The target is a carbonic anhydrase from Smittium culicis, possibly a single domain of it: MYILYLAFCKIPDLGTIFTLRNIANCVCKSDINSLSVVQYAIEGLGIKEIAVVGHTNCGGIEASLDIDALDGPIKDWLLPINKLYLDNKDEMDKLSCRKEKLDNLCKLNIRRVVGIIDELDFINKARSNGDIIKIKGWIYDIGSGGLHDLGITTH

The starting binder is a 92-residue minibinder: SRELDRAFREFMRAARRLAREFSPEHRPQFERRVRHIRRNYRSGNFEYLAVEVMIAADFAFEQLPPEVRRAIEENDNDDREAFARFQRAIMQ

Modelled complex:
């Protein structure tokens, strides 16, 4: 299951969570859809806090390890995650098992996506106008049902 | 607050009802997620709680047997609303 959650407190409105869900919990600068969702969250809904939420046992993270077995749009979507794995291969090869390797890659991807969002023009525009915009990175443990903060919140 | 406590109790009742509708394959995972939510609520750890409730709701409506899911969708089930009310109360 692949979920990107944008956690919101909409003041003064309904107190709901505005969400974007996609494979491997990504925002990409080449994807007008994911960018438009983030822009609308900030400029249309007045959202101040975004949580990038990945999860353990993510099929998209796992599929990115065997990128050559993929074709079409899903391959293009997962390529940045495969690159992230290759760029960190030496560190990952020190991990004791496949689960630890995949969980580590999931955390790296959350950090990557937080960084992408944090650098967006409309995020920086909102901050220049006096808004405090927080971009959080969380991982959901499928086994325990608990969320963990990766300690990478920007603002 | 009294409103938050009421919403939590309604959530727990709805979660217990829904748990009985899961297959044996998925029921334990749903119950673990509910226990984790209860533990966080009772410990005052609210930072993640609304998102944890949302994830549990998504799991329920994705993994419940198709006939149960259809009955919930057709009957405007109060269990779904109990999850949403608790989520909103947490965020206030």
């Amino acid at each position: 299951m692949y979920i990107l959650y944008l956690a919101f407190c909409k003041i003064p409105d309904l107190g709901t969570i505005f969400t974007l869900r996609n494979i491997a919990n990504c925002v990409c600068k080449s994807d007008i859809n994911s960018l438009s969702v983030v822009q609308y969250a900030i400029e249309g809904l007045g959202i101040k806090e975004i949580a990038v939420v990945g999860h353990t046992n993510c099929g998209g993270i796992e599929a990115s390890l065997d990128i050559d077995a993929l074709d079409g749009p899903i391959k293009d979507w997962l390529l940045p995650i495969n690159k992230l794995y290759l760029d960190n291969k030496d560190e990952m090869d020190k991990l004791s098992c496949r689960k630890e390797k995949l969980d580590n890659l999931c955390k790296l991807n959350i950090r990557r996506v937080v960084g992408i969002i944090d650098e967006l023009d409309f995020i920086n525009k909102a901050r220049s106008n006096g808004d405090i915009i927080k971009i959080k990175g969380w991982i959901y443990d499928i086994g325990s049902g608990g969320l963990h903060d990766l300690g990478i919140t920007t603002h | 607050s009294r409103e938050l406590d009421r919403a939590f109790r309604e959530f727990m009742r709805a979660a217990r009802r829904l748990a009985r509708e899961f297959s044996p394959e998925h029921r334990p995972q749903f119950e673990r997620r509910v226990r984790h939510i209860r533990r966080n609520y009772r410990s005052g750890n609210f930072e993640y709680l609304a998102v944890e409730v949302m994830i549990a709701a998504d799991f329920a409506f994705e993994q419940l047997p198709p006939e149960v899911r259809r009955a919930i969708e057709e009957n405007d089930n109060d269990d779904r609303e109990a999850f949403a009310r608790f989520q909103r109360a947490i965020m206030q």

The site has two main parts. One runs from target W138 to D149, offering the hydrophobic side chains of W138, Y140 and L147 and accessible backbone around G143 to G146. The other lies near the target's N-terminus and includes Y5, F8, I17, T19 and R21. All structures here are computed, and every verdict on binding comes from a prediction about the interface, not a measurement.

Binder helix 3 spans both parts. Its Y48, V51 and E52 gather around target L147, M54 and I55 meet target Y5, and D58 forms a salt bridge with target R21. Helix 2 sets R32, R33 and H36 along target Y140 to G146, while helix 5 brings Q87, R88 and M91 to target G15 to I17. Below, residues belong to the binder unless marked as the target's. The working design is the best so far, initially the starting sequence.

The first design combines H36->G and M54->F and is predicted to diminish binding greatly. H36 had rested on target G145 and G146, and M54 on target Y5, I17 and T19. The variant cannot be placed reliably, so there are no new contacts to read. A rigid ring may fit poorly where flexible methionine lay, but the two mutations cannot be judged separately.

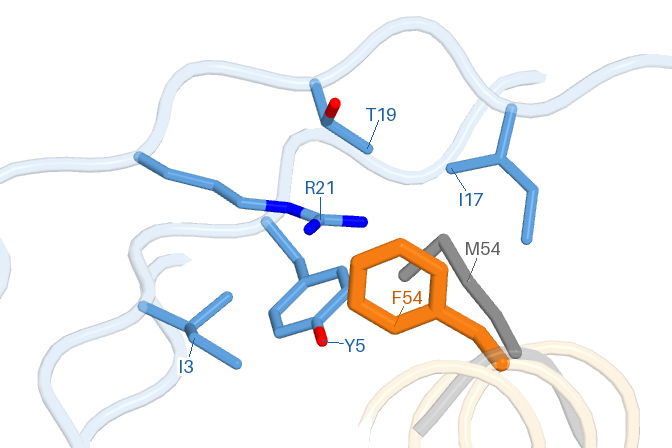
M54->F, overlaid on the earlier pose near target Y5, I17 and T19, with the old side chain gray, the new one orange and target residues blue. Here and below, any dashes link polar atoms that lie close in one sampled model; the discussion ignores those that don't recur across predictions.

With R33->M and M54->Q, predicted binding is essentially unchanged. M33 still lies against target Y140 but lacks arginine's hydrogen bond to it, and Q54 trades methionine's partners for target F8. V51 picks up target I17 and D58 settles against target R21, perhaps offsetting the losses. The working design stays as it is.

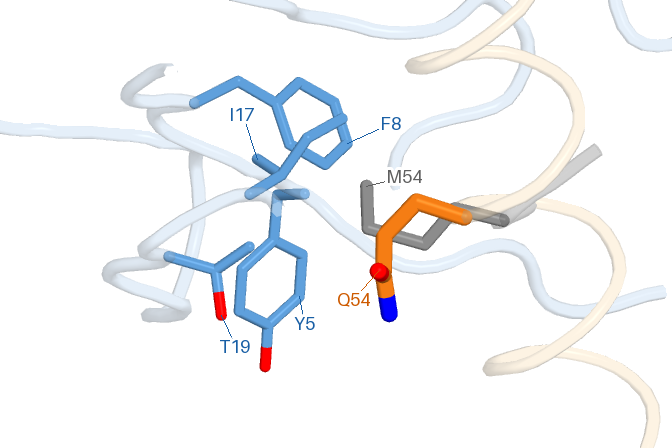
M54->Q among target Y5, F8, I17 and T19.

Making E47->A, M54->A, D58->N and R88->N together is predicted to diminish binding sharply, and no dependable complex emerges. Neutralizing loop residue E47 should ease repulsion from target D149. However, alanine at 54 offers little packing surface, N58 has no charge to pair with target R21, and N88 is shorter than the arginine that reached target G15. Any of these could contribute.

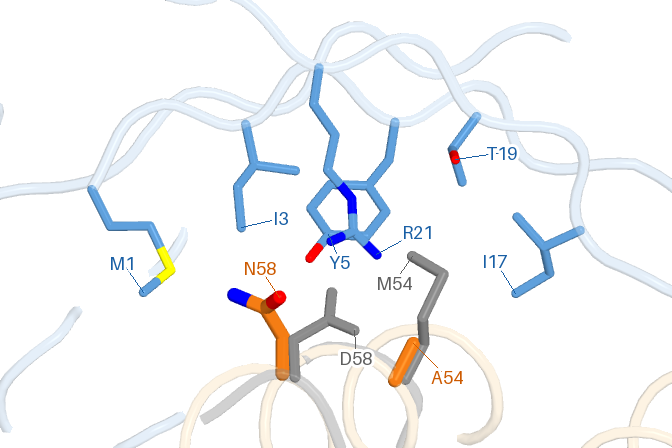
M54->A and D58->N, overlaid on the earlier pose beside target Y5, I17, T19 and R21.

Next come E47->F and M91->T, a pair predicted to diminish binding substantially. F47 finds target E49, A51 and W138. But where M91 covered target F8, G15, T16 and I17, the short threonine only grazes target G15. The binder shifts, gaining R33 contacts with target I142 and G145 while losing the hydrogen bonds from Y48 and E52 to the target backbone. New local packing can evidently accompany a poorer interface overall.

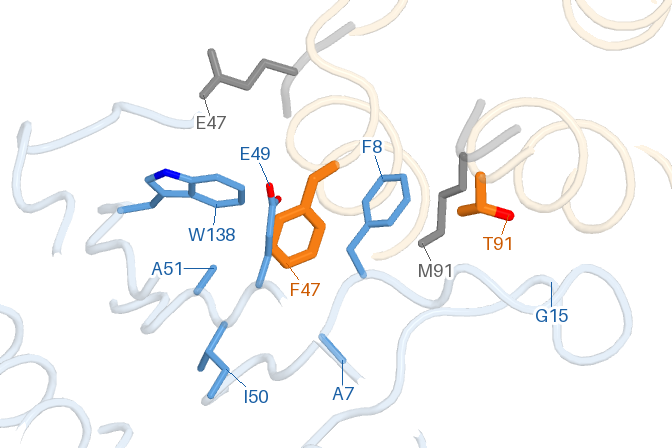
M91->T and E47->F with target F8, G15, E49, A51 and W138.

R32->K with E52->H is predicted to diminish binding severely. Both original residues hydrogen-bond to backbone, R32 at target G143 and E52 at target L147. A histidine ring may be unable to reproduce the latter geometry, though the variant's placement is too uncertain to show this.

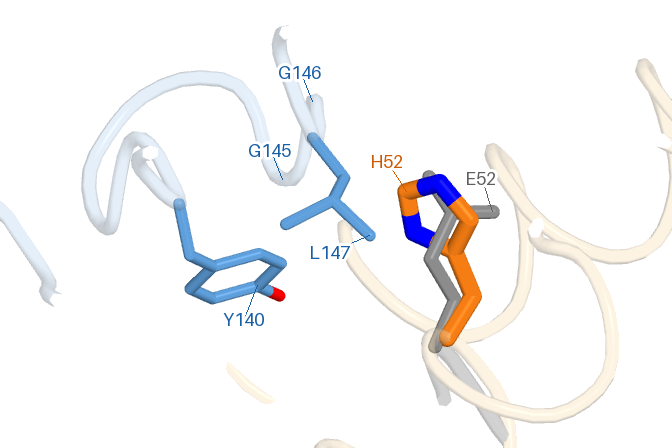
E52->H beside target Y140, G145, G146 and L147.

A design carrying R33->M, H36->G, E52->Q and E62->D is predicted to boost binding. M33 keeps the packing against target Y140. Q52 stays on target L147 but now hydrogen-bonds to the backbone of target G145; unlike glutamate, its amide can donate a hydrogen bond. D62 forms a salt bridge with target R21, which E62 hardly reached.

G36 gives up most of histidine's contact, yet R32 now lies against target G143 and R39 bonds to the backbone of target S144, suggesting that less bulk lets helix 2 nestle closer. Q87 loses its packing with target I17. No single mutation can take the credit, and all four enter the working design.

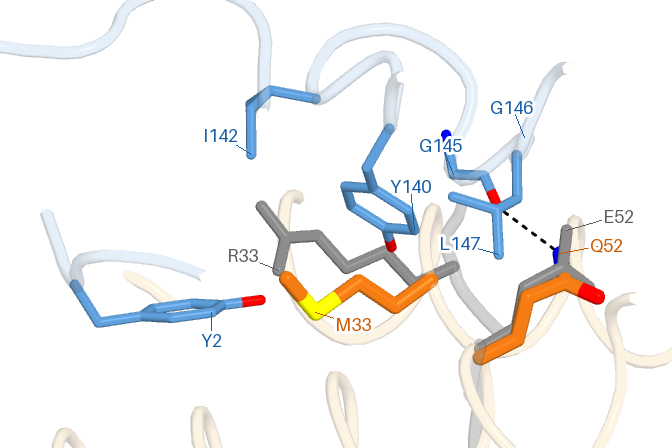
E52->Q and R33->M near target Y140, G145, G146 and L147.

On this background, R32->A and Y48->W are predicted to diminish binding greatly. A32 only skims the loop around target G143. Y48 had lain across target W138, L147 and D149, bonding to the backbone of the last, whereas W48 keeps target W138 but otherwise meets target C9 and A51. V51 also loses target W138 and L147, so the larger ring may be disturbing its neighbour's seat.

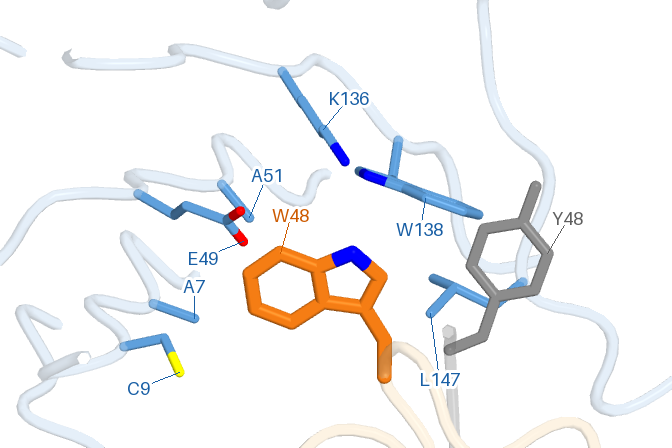
Y48->W with target C9, A51, W138 and L147.

The set E47->W, Y48->N, Q87->L and R88->N is predicted to diminish binding steeply, leaving no trustworthy pose. In the working design, E47 forms a salt bridge with target K136 and joins Y48 on target W138, while Q87 and R88 sit by target G15. Removing that charge pair and putting a small polar residue on a hydrophobic patch are plausible costs, though neither is isolated.

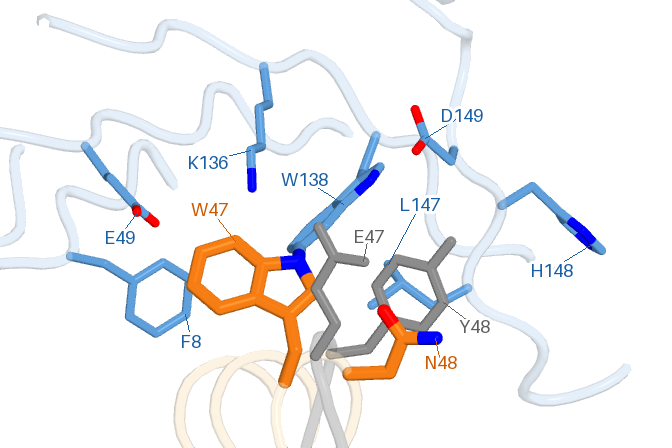
Y48->N and E47->W near target K136, W138, L147 and D149.

Pairing G36->Q with F59->K is predicted to diminish binding by a wide margin. Q36 presses on target G145 and G146, much as histidine did, and both R39 and Q52 lose their hydrogen bonds to the target backbone. This supports the idea that those bonds need free space at position 36. K59, replacing a ring with no steady partner, merely brushes target I3 and I142, and its share of the loss is unknown.

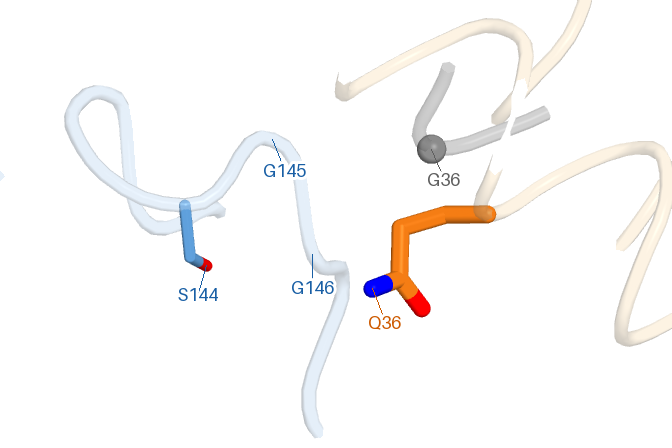
G36->Q against target S144, G145 and G146.

E47->A and D58->N together are predicted to diminish binding heavily. A47 loses the salt bridge to target K136 and scarcely reaches target W138. N58 holds no steady contact, whereas D58 had a hydrogen bond to target Y5 and a salt bridge to target R21. Since asparagine is nearly the size of aspartate, charge is the likelier issue there, although either mutation could dominate the outcome.

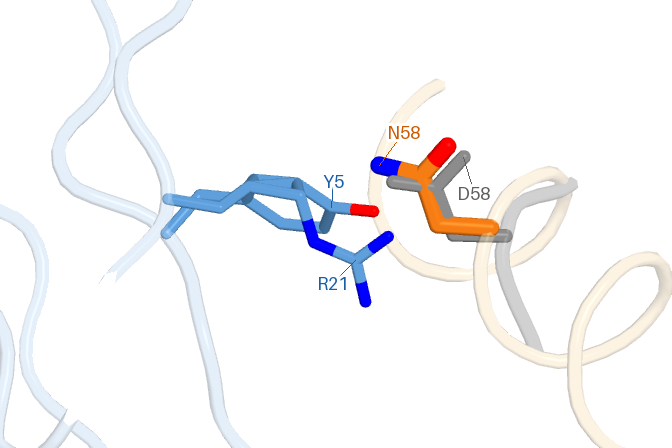
D58->N beside target Y5 and R21.

The next design makes V51->L and M54->F and is predicted to diminish binding drastically. V51 had fitted against target F8, W138 and L147, and M54 against target Y5, I17 and T19. No reliable arrangement is found for the variant. Both replacements remain hydrophobic, so the trouble may be added bulk on adjacent turns of helix 3.

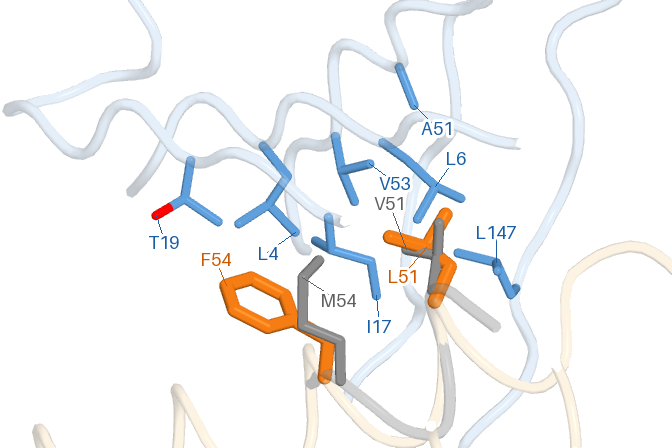
V51->L and M54->F with target I17, T19, A51, V53 and L147.

Together, Q29->R, R32->F, A50->F and F59->L are predicted to diminish binding greatly. Q29 had bonded to the backbone of target I142, R32 had rested on target G143, and A50 lay just within reach of target F8 and I17. Large rings at 32 and 50 might crowd these spots, but without a credible pose the cause remains open.

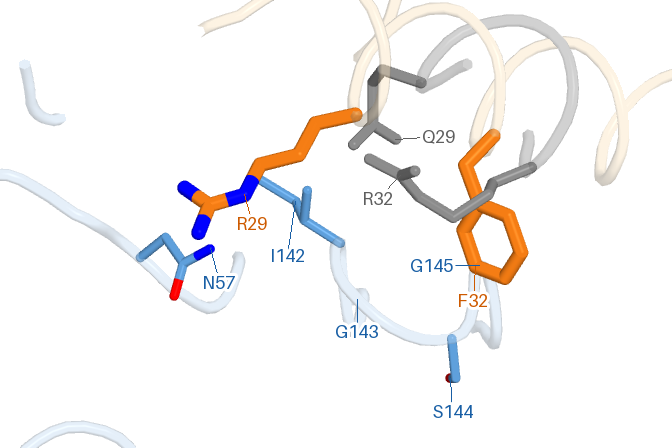
R32->F and Q29->R near target I142, G143, S144 and G145.

R39->Y plus A50->L is predicted to diminish binding. Y39 makes no lasting contact, so arginine's hydrogen bond to the backbone of target S144 disappears. L50 does reach target I17, but M91 loses that same partner. The design seems to exchange one hydrophobic contact for another while giving up a polar one.

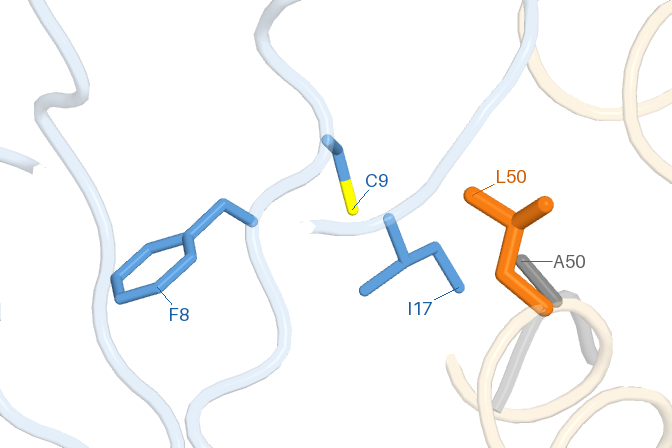
A50->L beside target F8, C9 and I17.

N40->Q plus Y48->M is predicted to boost binding. M48 lacks tyrosine's hydrogen bond but retains target W138, L147 and D149 and adds target H148, perhaps because a flexible chain follows the strand surface better than a ring. Q40 lightly touches target L147, where N40 had no steady contact. The binder shifts, and R32 loosens from target G143. The contacts point toward M48 without isolating it, and both mutations join the working design.

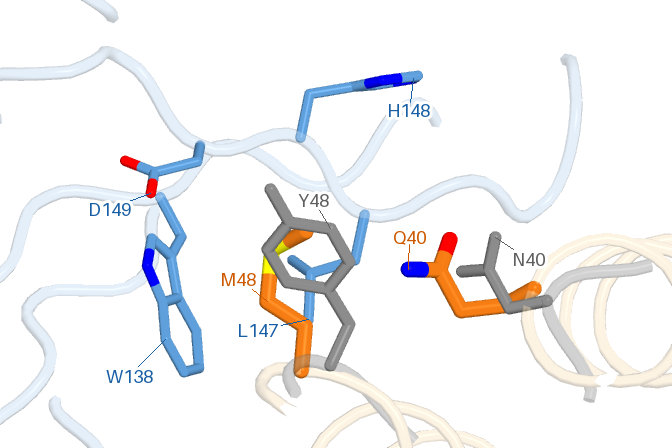
Y48->M and N40->Q with target W138, L147, H148 and D149.

Adding R32->K and M54->Q is predicted to boost binding further. K32 settles on target G143 and S144, which arginine was now only brushing. Q54 keeps target I17 while releasing target Y5 and T19, and packing appears between I55 and target L147, D58 and target R21, and R88 and target G15. Both mutations are carried forward. Each appeared earlier in a design that brought no gain, so their value probably depends on the surrounding residues.

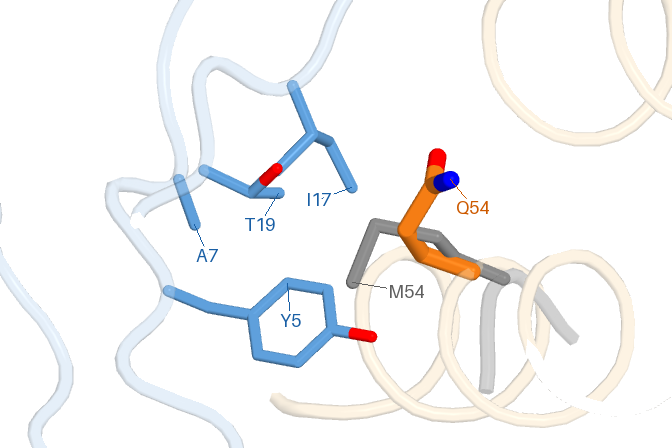
M54->Q among target Y5, A7, I17 and T19.

A design with F59->L and R88->L is predicted to diminish binding. F59 by now lies against target M1, and leucine meets target I3 instead. R88 spans target L14 and G15, while the shorter L88 keeps only the latter. Q52 also loses its hydrogen bond to target G145. Reduced reach may matter at either mutated position.

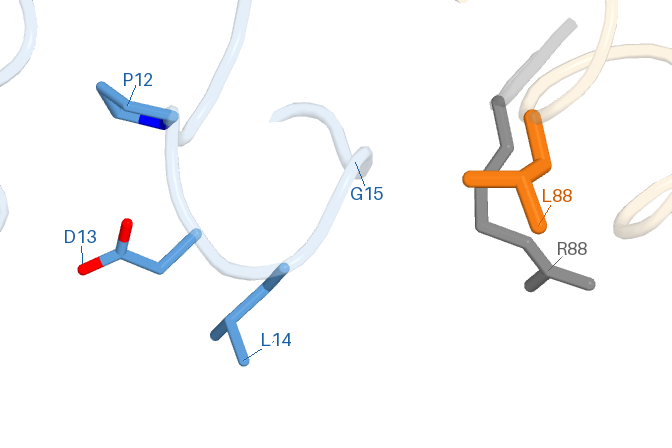
R88->L beside target P12, D13, L14 and G15.

Combining K32->Y, G36->S, V51->K and I55->V is predicted to diminish binding severely, and the complex cannot be modelled with confidence. V51 had been seated among target I17, W138 and L147, where burying a lysine's charge should be costly. Valine at 55 may also fall short of target Y140 and L147, and the other two mutations add bulk beside target S144. Their separate effects are unknown.

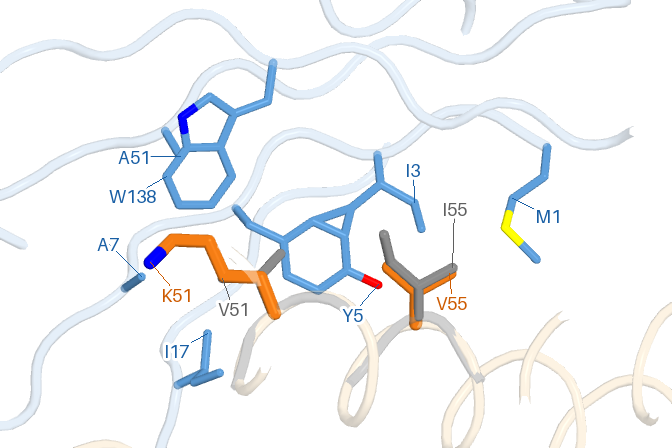
I55->V and V51->K, overlaid on the earlier pose near target I3, Y5, I17 and W138.

M33->I with M48->V is predicted to diminish binding. I33 has only a glancing contact with target Y140, and V48 keeps target W138 and L147 but loses target H148 and D149. I55 also leaves target L147. New contacts from K32 to the backbone of target G143 and from Q54 to target T19 apparently do not compensate. These beta-branched residues probably lack methionine's reach.

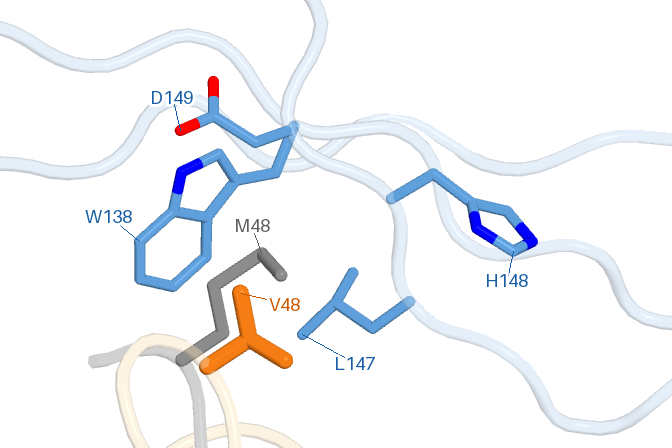
M48->V with target W138, L147, H148 and D149.

The best design overall carries R32->K, R33->M, H36->G, N40->Q, Y48->M, E52->Q, M54->Q and E62->D. Together they are predicted to boost binding greatly over the start, with a confidently modelled interface.

Its sequence is: SRELDRAFREFMRAARRLAREFSPEHRPQFEKMVRGIRRQYRSGNFEMLAVQVQIAADFAFDQLPPEVRRAIEENDNDDREAFARFQRAIMQ

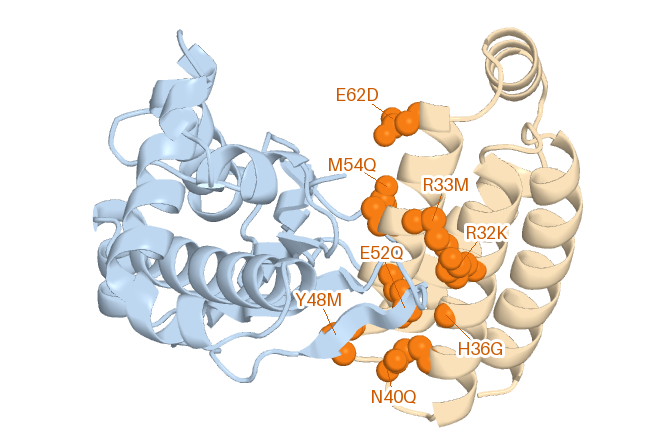
The final complex, with the target pale blue, the binder pale orange and the side chains that differ from the start as orange spheres.

For this target, the predictions favor a hydrophobic centre of moderately sized side chains: M48, V51 and I55 over target W138, Y140 and L147, with M33 also on target Y140. They favor acidic residues on either side, E47 for target K136 and D58 and D62 for target R21. Along target I142 to G145, the preferred arrangement is glycine at 36, lysine at 32, and hydrogen bonds to the backbone from Q29, R39 and Q52. Flexible Q54, R88 and M91 cover the stretch from target L14 to I17.

Because mutations came in groups, the cautions are inferences. The predictions argue against bulk at 36, a larger or charged residue at 51, phenylalanine at 54, tryptophan at 48, shorter side chains at 48, 88 or 91, and neutralizing the acids at 47 and 58. They favor side chains that reach their partners while leaving room for the neighbouring hydrogen bonds and salt bridges.